Q: How can a small helical protein grip a site where greasy side chains lie among charged residues and exposed backbone? The target is the Holliday junction resolvase RuvC, and the binder has 63 residues.

Target sequence: MRFVGIDPSLHTGLVILSGQGKIIEAKEISKDGSDPARMNALIQEVTYYVQPDDFVAIEGFGYASQRGFLLGGIGWGMRMELYRRGVPYIDVAPSLVKKFAGAKGNANKEKVVLEVYKRWGFESDSNNVIDAFVLAQIARAAKTETKLIQAQKEVLNKLLK

Starting binder: SKKEELEFAKQQHESMFAFLYPEFMEMLKNAPPEKKEQVRKMIEAFLADFQAGMAAFEEALAQ

Computed backbone of the complex, before any changes:
Amino acid sequence: MRFVGIDPSLHTGLVILSGQGKIIEAKEISKDGSDPARMNALIQEVTYYVQPDDFVAIEGFGYASQRGFLLGGIGWGMRMELYRRGVPYIDVAPSLVKKFAGAKGNANKEKVVLEVYKRWGFESDSNNVIDAFVLAQIARAAKTETKLIQAQKEVLNKLLK
Amino acid sequence: SKKEELEFAKQQHESMFAFLYPEFMEMLKNAPPEKKEQVRKMIEAFLADFQAGMAAFEEALAQ
């Protein structure tokens, strides 16, 4: 079983881990053109990397009212495609992604990048890929016996209840 | 202008709904009986998210 993290955006972060936590894919995906064709192309390419036996963690919606057209639509389109393919997924709120990385839920992106490097030795110039990496680790932790610090256990308890 | 930018963003939000909503309705139509409730809950969450976005645009445009 592989573990997939998806951070939906115009520059979608995608990370795929092996069962042992080795990186199979780590990339940022974007498409040119105008919507809705651009959004559909993005959704199709990102979900093309997903295999039937994968377990996915996808960044969930904050409940803030300022959500833009692009984030909501891309994220819902990806969830639709995962459903159509029968690929199981969990939604992970942005604050829980940061907490699982070892940062506070309201931490800035620089703090999250630092914590990810300290914890896993993983680096990327893309914050979206950093977030997708943490999401993939959450997916892996949900399905395997991994060593977790207390903050990570608390995140999983909220997600799996 | 800021108002023009908000109107454009609202129109794109509506265009996204017009693109996705028929796809969700087709999913519901084709879902096997044991998955119908799961699909309905997805559609309810999608509609709630869309309506929250519309409310935010309407509030911003009223200022």

A: It has to cover nonpolar surface without stranding polar groups away from water. Every structure and outcome here is a computed view of the interface, with no laboratory measurement behind it.

Q: The first mutant carries p.Phe24Tyr and p.Val39Gln. Binder Phe24, in helix 1, rests on target Trp76 and Met80, and binder Val39, in helix 2, on target Tyr83. Is it likely to gain or lose affinity?

A: Likely to lose it. No reliable bound arrangement emerges. Both replacements add polar groups at nonpolar contacts, which may be costly, but their effects cannot be separated.

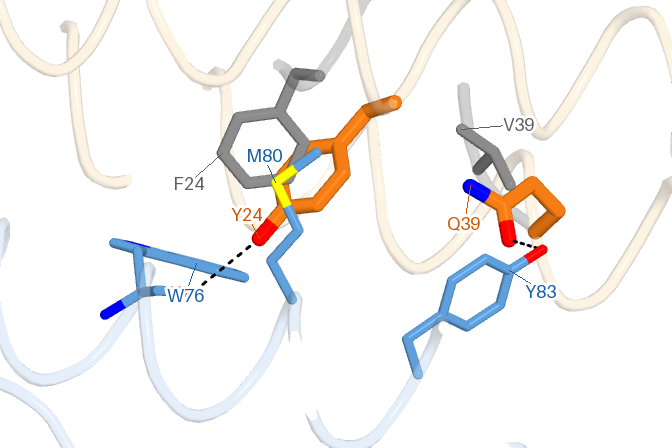
Replacements p.Phe24Tyr and p.Val39Gln near target Trp76, Met80 and Tyr83, with old side chains gray, new ones orange and target residues blue. The close-ups each come from a single predicted structure, whose polar contacts are dashed; only those that persist from model to model count as bonds in the text.

Q: Binder Ala56, in helix 2, grazes target Ser65. What is the verdict on p.Ala56Ser: tighter, looser or the same?

A: Tighter, as predicted by the model, so this becomes the current lead. Serine brushes target Ser65 and Gln66, and binder Phe57 gains contact with that glutamine, while binder Leu20 leaves target Gly73. A small hydroxyl may suit this polar stretch.

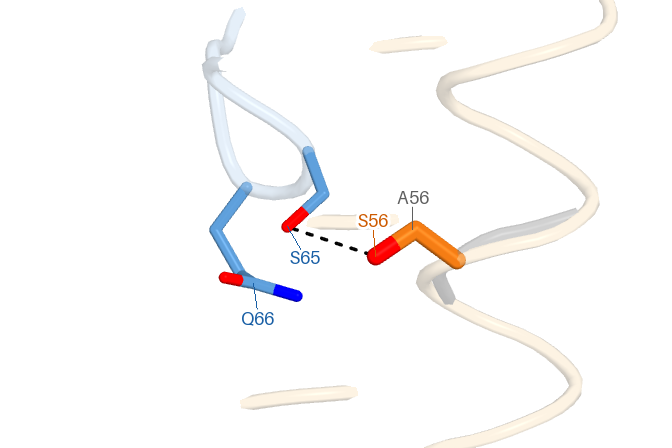
Replacement p.Ala56Ser near target Ser65 and Gln66, with the old binder overlaid on the new pose.

Q: In the current lead, helix 1 His13 hydrogen-bonds to the backbone of target Arg67, and helix 2 Phe46 lies against target Trp76. Do p.His13Asp and p.Phe46Leu make a stronger binder?

A: Yes, it is predicted to be stronger, and both are kept. Binder Asp13 hydrogen-bonds to the backbone of target Phe69 and Leu70, and binder Leu46 touches target Phe69 and Trp76. Carboxylates are good partners for backbone NH groups, a plausible source of the gain, though either replacement could be responsible.

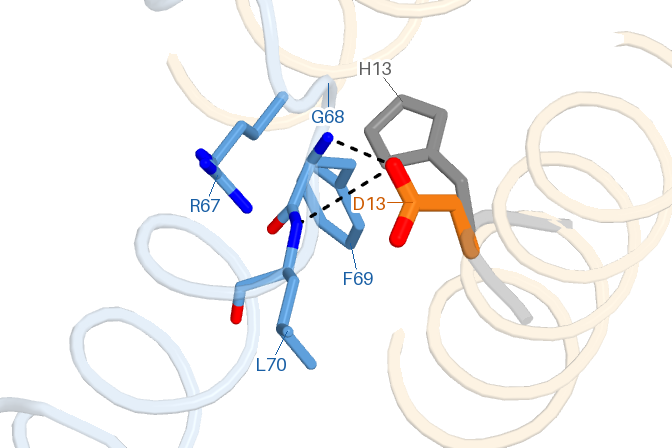
Replacement p.His13Asp near target Arg67, Gly68, Phe69 and Leu70, with the old binder overlaid on the new pose.

Q: Binder Gln12, in helix 1, skims target Asp35, and Pro32, in the binder's loop, skims target Tyr83. Which way do p.Gln12Leu and p.Pro32Tyr shift affinity?

A: Downward, with a large predicted drop. The mutant cannot be placed with confidence. Such faint original contacts explain little, although proline may help shape the turn between the helices.

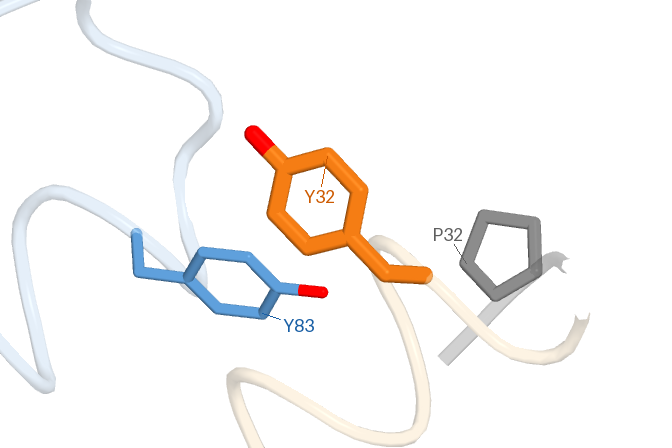
Replacement p.Pro32Tyr near target Tyr83, with the mutant overlaid on the earlier pose.

Q: Binder Met27, in helix 1, lies against target Met80 and Tyr83. Is p.Met27Trp likely to gain or lose affinity?

A: Likely to lose a great deal. Its position on the target becomes uncertain. A rigid indole probably cannot fit where slender, flexible methionine does.

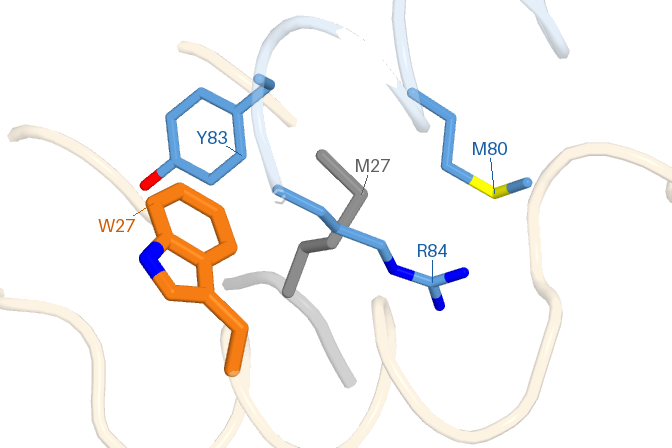
Replacement p.Met27Trp near target Met80, Tyr83 and Arg84, with the mutant overlaid on the earlier pose.

Q: Binder Met16, in helix 1, contacts target Asp35, Met39, Phe69, Leu70 and Gly73. Glu23, on the same helix, touches target Met80 and forms a salt bridge with target Arg84, while binder Ser56 grazes target Gln66. What is the verdict on p.Met16Trp, p.Glu23Ile and p.Ser56Leu together?

A: Much looser, in the prediction. The tryptophan reaches target Pro36 but loses Phe69 and Leu70, the isoleucine keeps only target Met80, and the leucine brushes target Tyr63. Binder Asp13 also loses its hydrogen bond to target Phe69. The bulky ring may pry this region apart, though the blame could be shared.

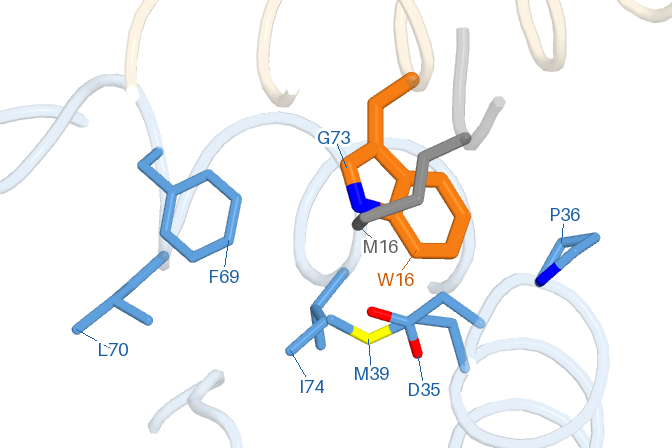
Replacement p.Met16Trp among target Asp35, Pro36, Met39, Phe69, Leu70 and Gly73.

Q: With that methionine and its contacts still in the current lead, does p.Met16Ile alone give a stronger binder?

A: Yes, far stronger by prediction, and it is carried forward. Isoleucine keeps target Asp35, Met39, Phe69 and Leu70, giving up Gly73. Binder Met42 now meets target Trp76, and binder Ser56 touches target Arg67 and hydrogen-bonds to the backbone of target Gly68. A compact, branched side chain may let both helices seat better.

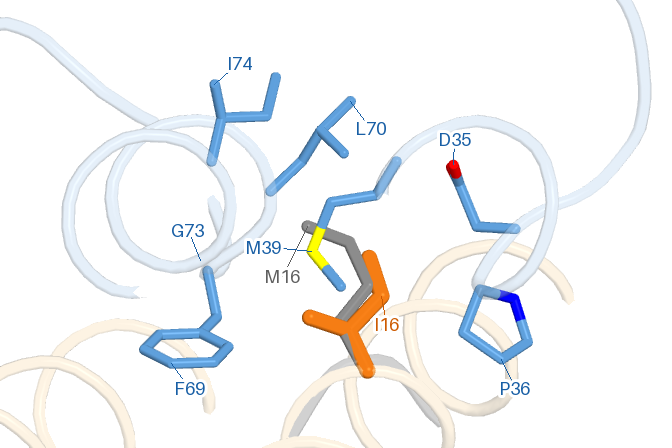
Replacement p.Met16Ile among target Asp35, Pro36, Met39, Phe69, Leu70 and Gly73.

Q: Binder Asp13 holds the backbone of target Phe69 and Leu70, and binder Ala45, in helix 2, sits against target Trp76. Are p.Asp13Tyr and p.Ala45Trp likely to add affinity or cost it?

A: They are expected to cost a lot. No dependable pose is found. Tyrosine removes the carboxylate, and tryptophan may crowd the target's own tryptophan; either could be enough.

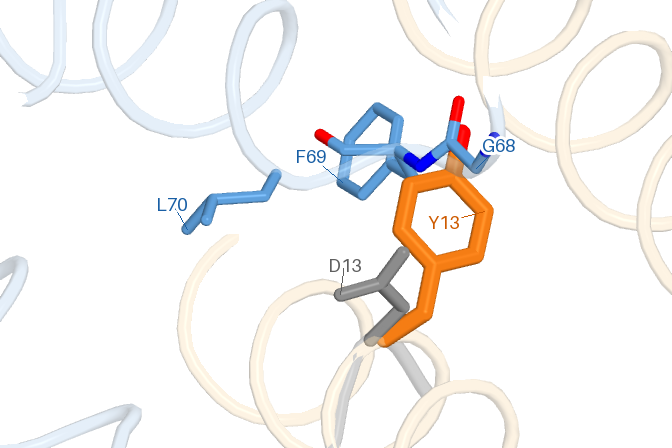
Replacement p.Asp13Tyr near target Gly68, Phe69 and Leu70, with the mutant overlaid on the earlier pose.

Q: Binder Gln12 now hydrogen-bonds to the backbone of target Asp35. Is p.Gln12Lys tighter, looser or the same?

A: Looser, as modelled. Lysine touches target Asp35 without that hydrogen bond, and its positive charge lies near target Arg38. Repulsion and the missing bond probably outweigh any attraction to the aspartate.

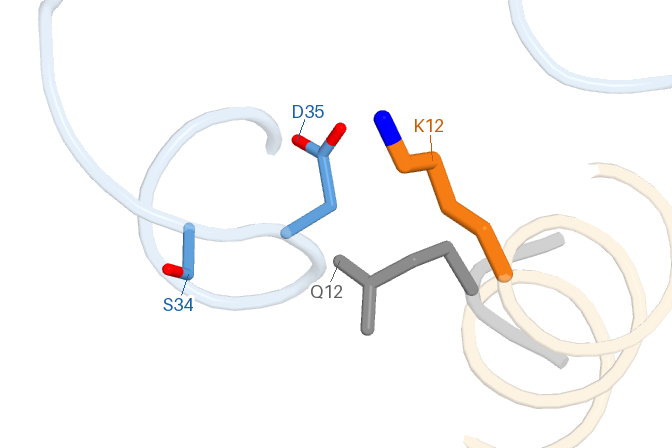
Replacement p.Gln12Lys beside target Ser34 and Asp35.

Q: Binder Gln38, in helix 2, leans on target Tyr83. Is p.Gln38Ile stronger than the current lead?

A: No, it is predicted to be much weaker. Isoleucine finds no lasting contact, and binder Gln12, Met42 and Ser56 lose interactions too. The shorter, branched side chain may miss the tyrosine and let the whole binder shift.

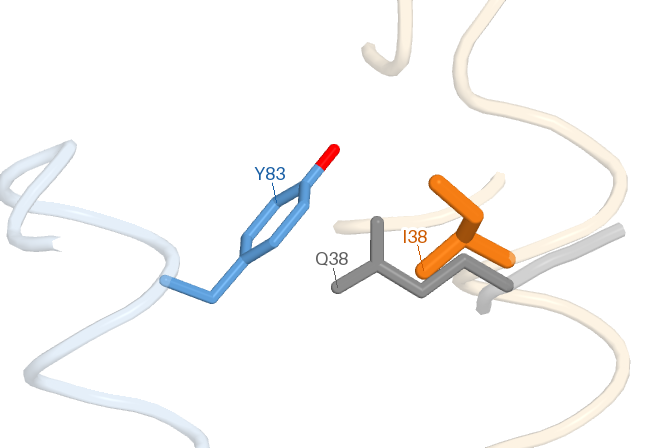
Replacement p.Gln38Ile beside target Tyr83.

Q: In binder helix 1, Phe17 touches target Phe69, and Phe19 covers target Pro36, Met39 and Asn40. In helix 2, Lys35 rests on target Tyr83. Where do p.Phe17Leu, p.Phe19Leu and p.Lys35Gln send affinity?

A: Steeply downward, by prediction. Binder Leu17 retains target Phe69 and binder Gln35 hydrogen-bonds to target Tyr83, but binder Leu19 reaches only target Pro36. Binder Gln12, Asp13 and Leu20 also lose interactions. Reduced coverage at position 19 is a plausible cause, though it is not isolated.

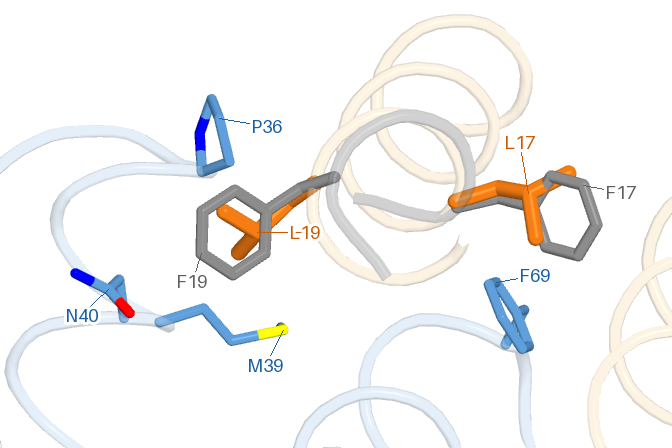
Replacements p.Phe19Leu and p.Phe17Leu near target Pro36, Met39, Asn40 and Phe69.

Q: Binder Phe8 in helix 1 and Gln51 in helix 2 make no persistent target contact, while binder Ala45 touches target Trp76. Does a mutant with p.Phe8Ala, p.Ala45Gly and p.Gln51Asn gain or lose affinity?

A: It is expected to gain, and all three join the current lead. The alanine and asparagine stay off the target, and the glycine only skims target Trp76. Binder Gln12 gains packing against target Asp35, and binder Met42 against target Tyr83. The contacts offer no clear explanation, especially as glycine usually destabilizes helices.

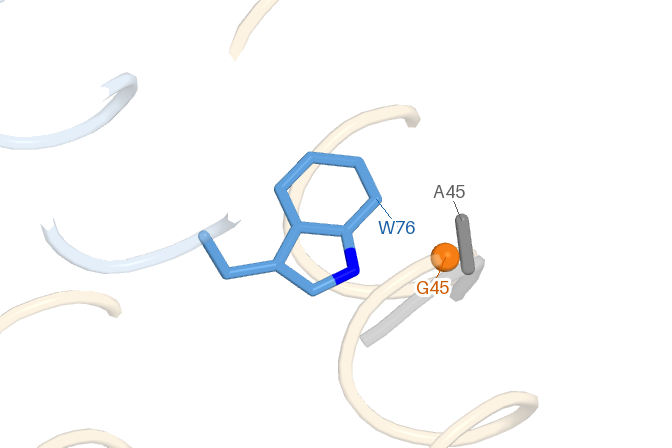
Replacement p.Ala45Gly beside target Trp76.

Q: Binder Asp13 still bonds to the backbone of target Phe69 and Leu70, and binder Glu23 pairs with target Arg84. What is the verdict on p.Asp13Leu with p.Glu23Asp?

A: Far looser, as computed. Binder Asp23 preserves the salt bridge, whereas binder Leu13 touches target Phe69 with no backbone hydrogen bonds. That points toward position 13, since leucine resembles aspartate in shape but its side chain cannot accept such bonds. The other replacement may still contribute.

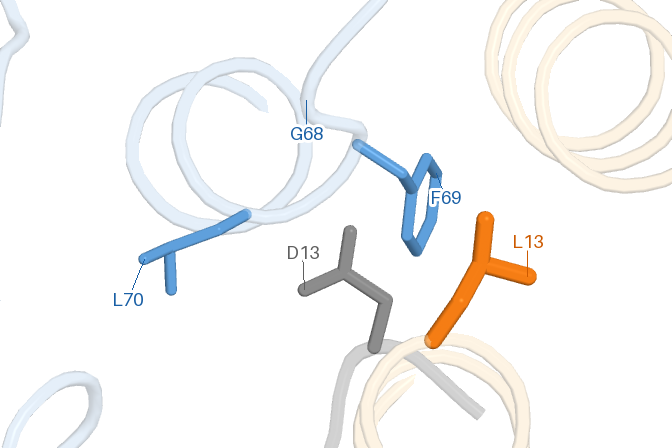
Replacement p.Asp13Leu near target Gly68, Phe69 and Leu70.

Q: Binder Leu46 nestles against target Phe69 and Trp76. Does p.Leu46Lys bind more strongly?

A: No, far more weakly in the prediction, which yields no trustworthy complex. Burying a charge by these rings probably costs too much lost hydration.

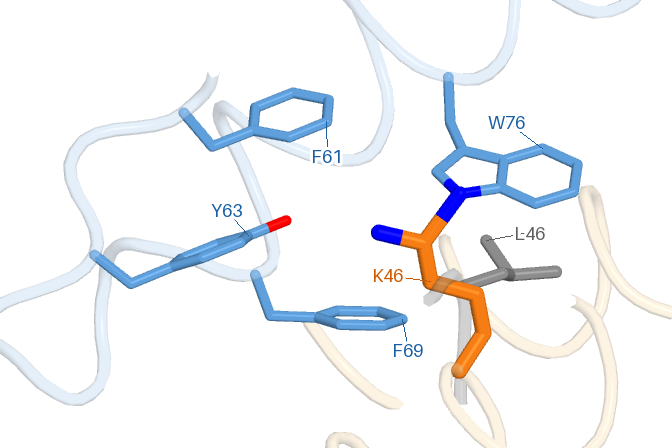
Replacement p.Leu46Lys among target Phe61, Tyr63, Phe69 and Trp76.

Q: Binder Phe57, in helix 2, lies along target Arg67 and Gly68. Which way does p.Phe57Leu move affinity?

A: Neither way; predicted affinity is about unchanged, and the current lead keeps phenylalanine. Leucine touches the same loop residues, suggesting that an aromatic ring is unnecessary here.

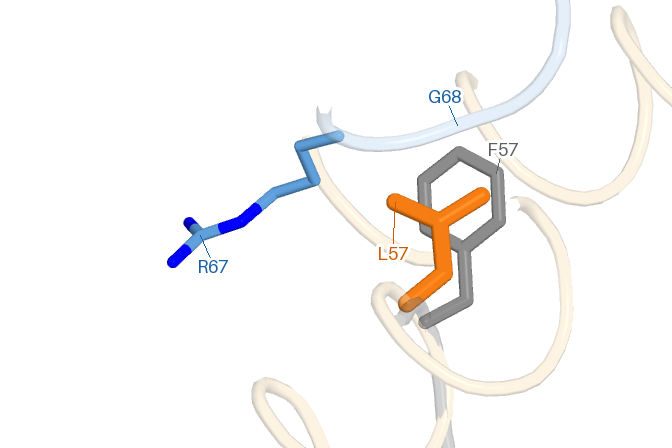
Replacement p.Phe57Leu beside target Arg67 and Gly68.

Q: Binder Leu6, in helix 1, contacts target Arg67, and binder Gly45 grazes target Trp76. Is a gain or a loss likely with p.Leu6Glu and p.Gly45Trp?

A: A large loss is predicted. The binder has no convincing placement, so a salt bridge to the arginine cannot be assumed. Tryptophan at position 45 again accompanies a steep drop, which suggests crowding, although it never appears alone.

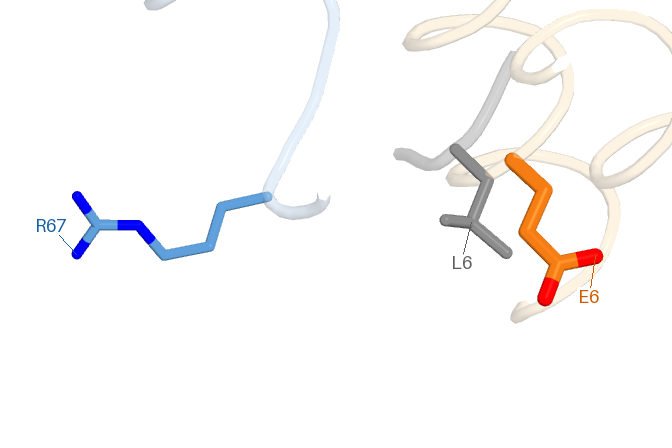
Replacement p.Leu6Glu beside target Arg67.

Q: Binder Glu23 touches target Met80 and forms its salt bridge with target Arg84. Is the charge reversal p.Glu23Lys tighter, looser or the same?

A: About the same, as modelled, so glutamate stays. Lysine keeps target Met80 and loses Arg84. The salt bridge apparently adds little, perhaps because water competes for both charges.

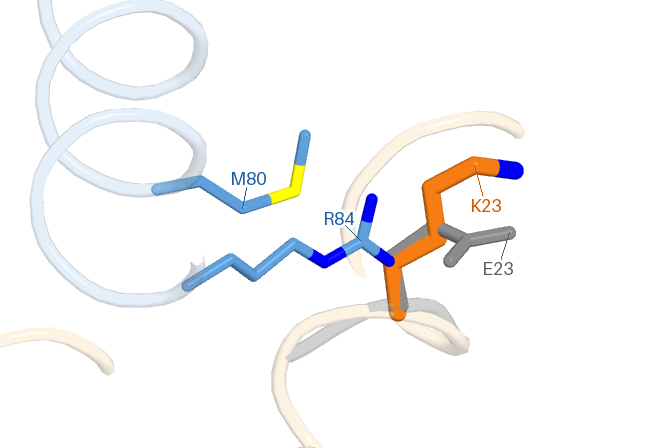
Replacement p.Glu23Lys near target Met80 and Arg84.

Q: Which design comes out best overall?

A: The one carrying p.Phe8Ala, p.His13Asp, p.Met16Ile, p.Ala45Gly, p.Phe46Leu, p.Gln51Asn and p.Ala56Ser. Its interface is confidently modelled, and it is predicted to bind far better than the start.

Final binder: SKKEELEAAKQQDESIFAFLYPEFMEMLKNAPPEKKEQVRKMIEGLLADFNAGMASFEEALAQ

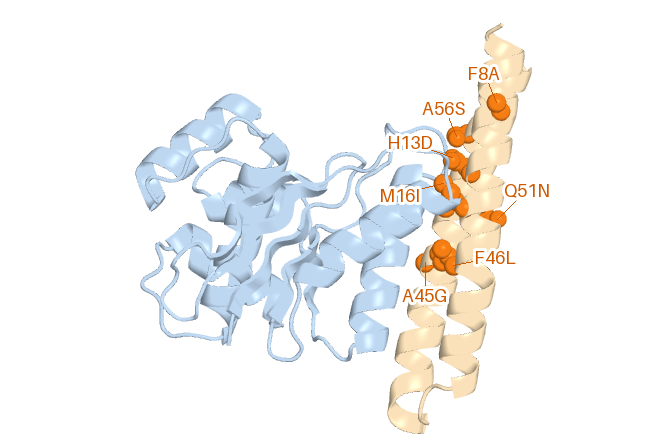
The final complex, with the target pale blue, the binder pale orange and side chains that differ from the start as orange spheres.

Q: What does this target want from a binder?

A: On binder helix 1, the predictions favor compact, nonpolar Ile16 against target Met39, Phe69 and Leu70, and flexible Met27 against target Met80 and Tyr83. Combined replacements also suggest keeping binder Asp13 for the target's backbone and broad Phe19 over target Pro36, Met39 and Asn40. On helix 2, they favor nonpolar Leu46 by target Phe69 and Trp76, Gln38 at target Tyr83, and small, polar Ser56 at the target's loop. Binder position 23 tolerates lysine, and position 57 leucine.

The predictions disfavor lysine at binder positions 12 and 46, tryptophan at 27 and isoleucine at 38. Less certainly, because other replacements accompany them, they also argue against tryptophan at 16 or 45, added polarity at 24 and 39, and removing the carboxylate at 13.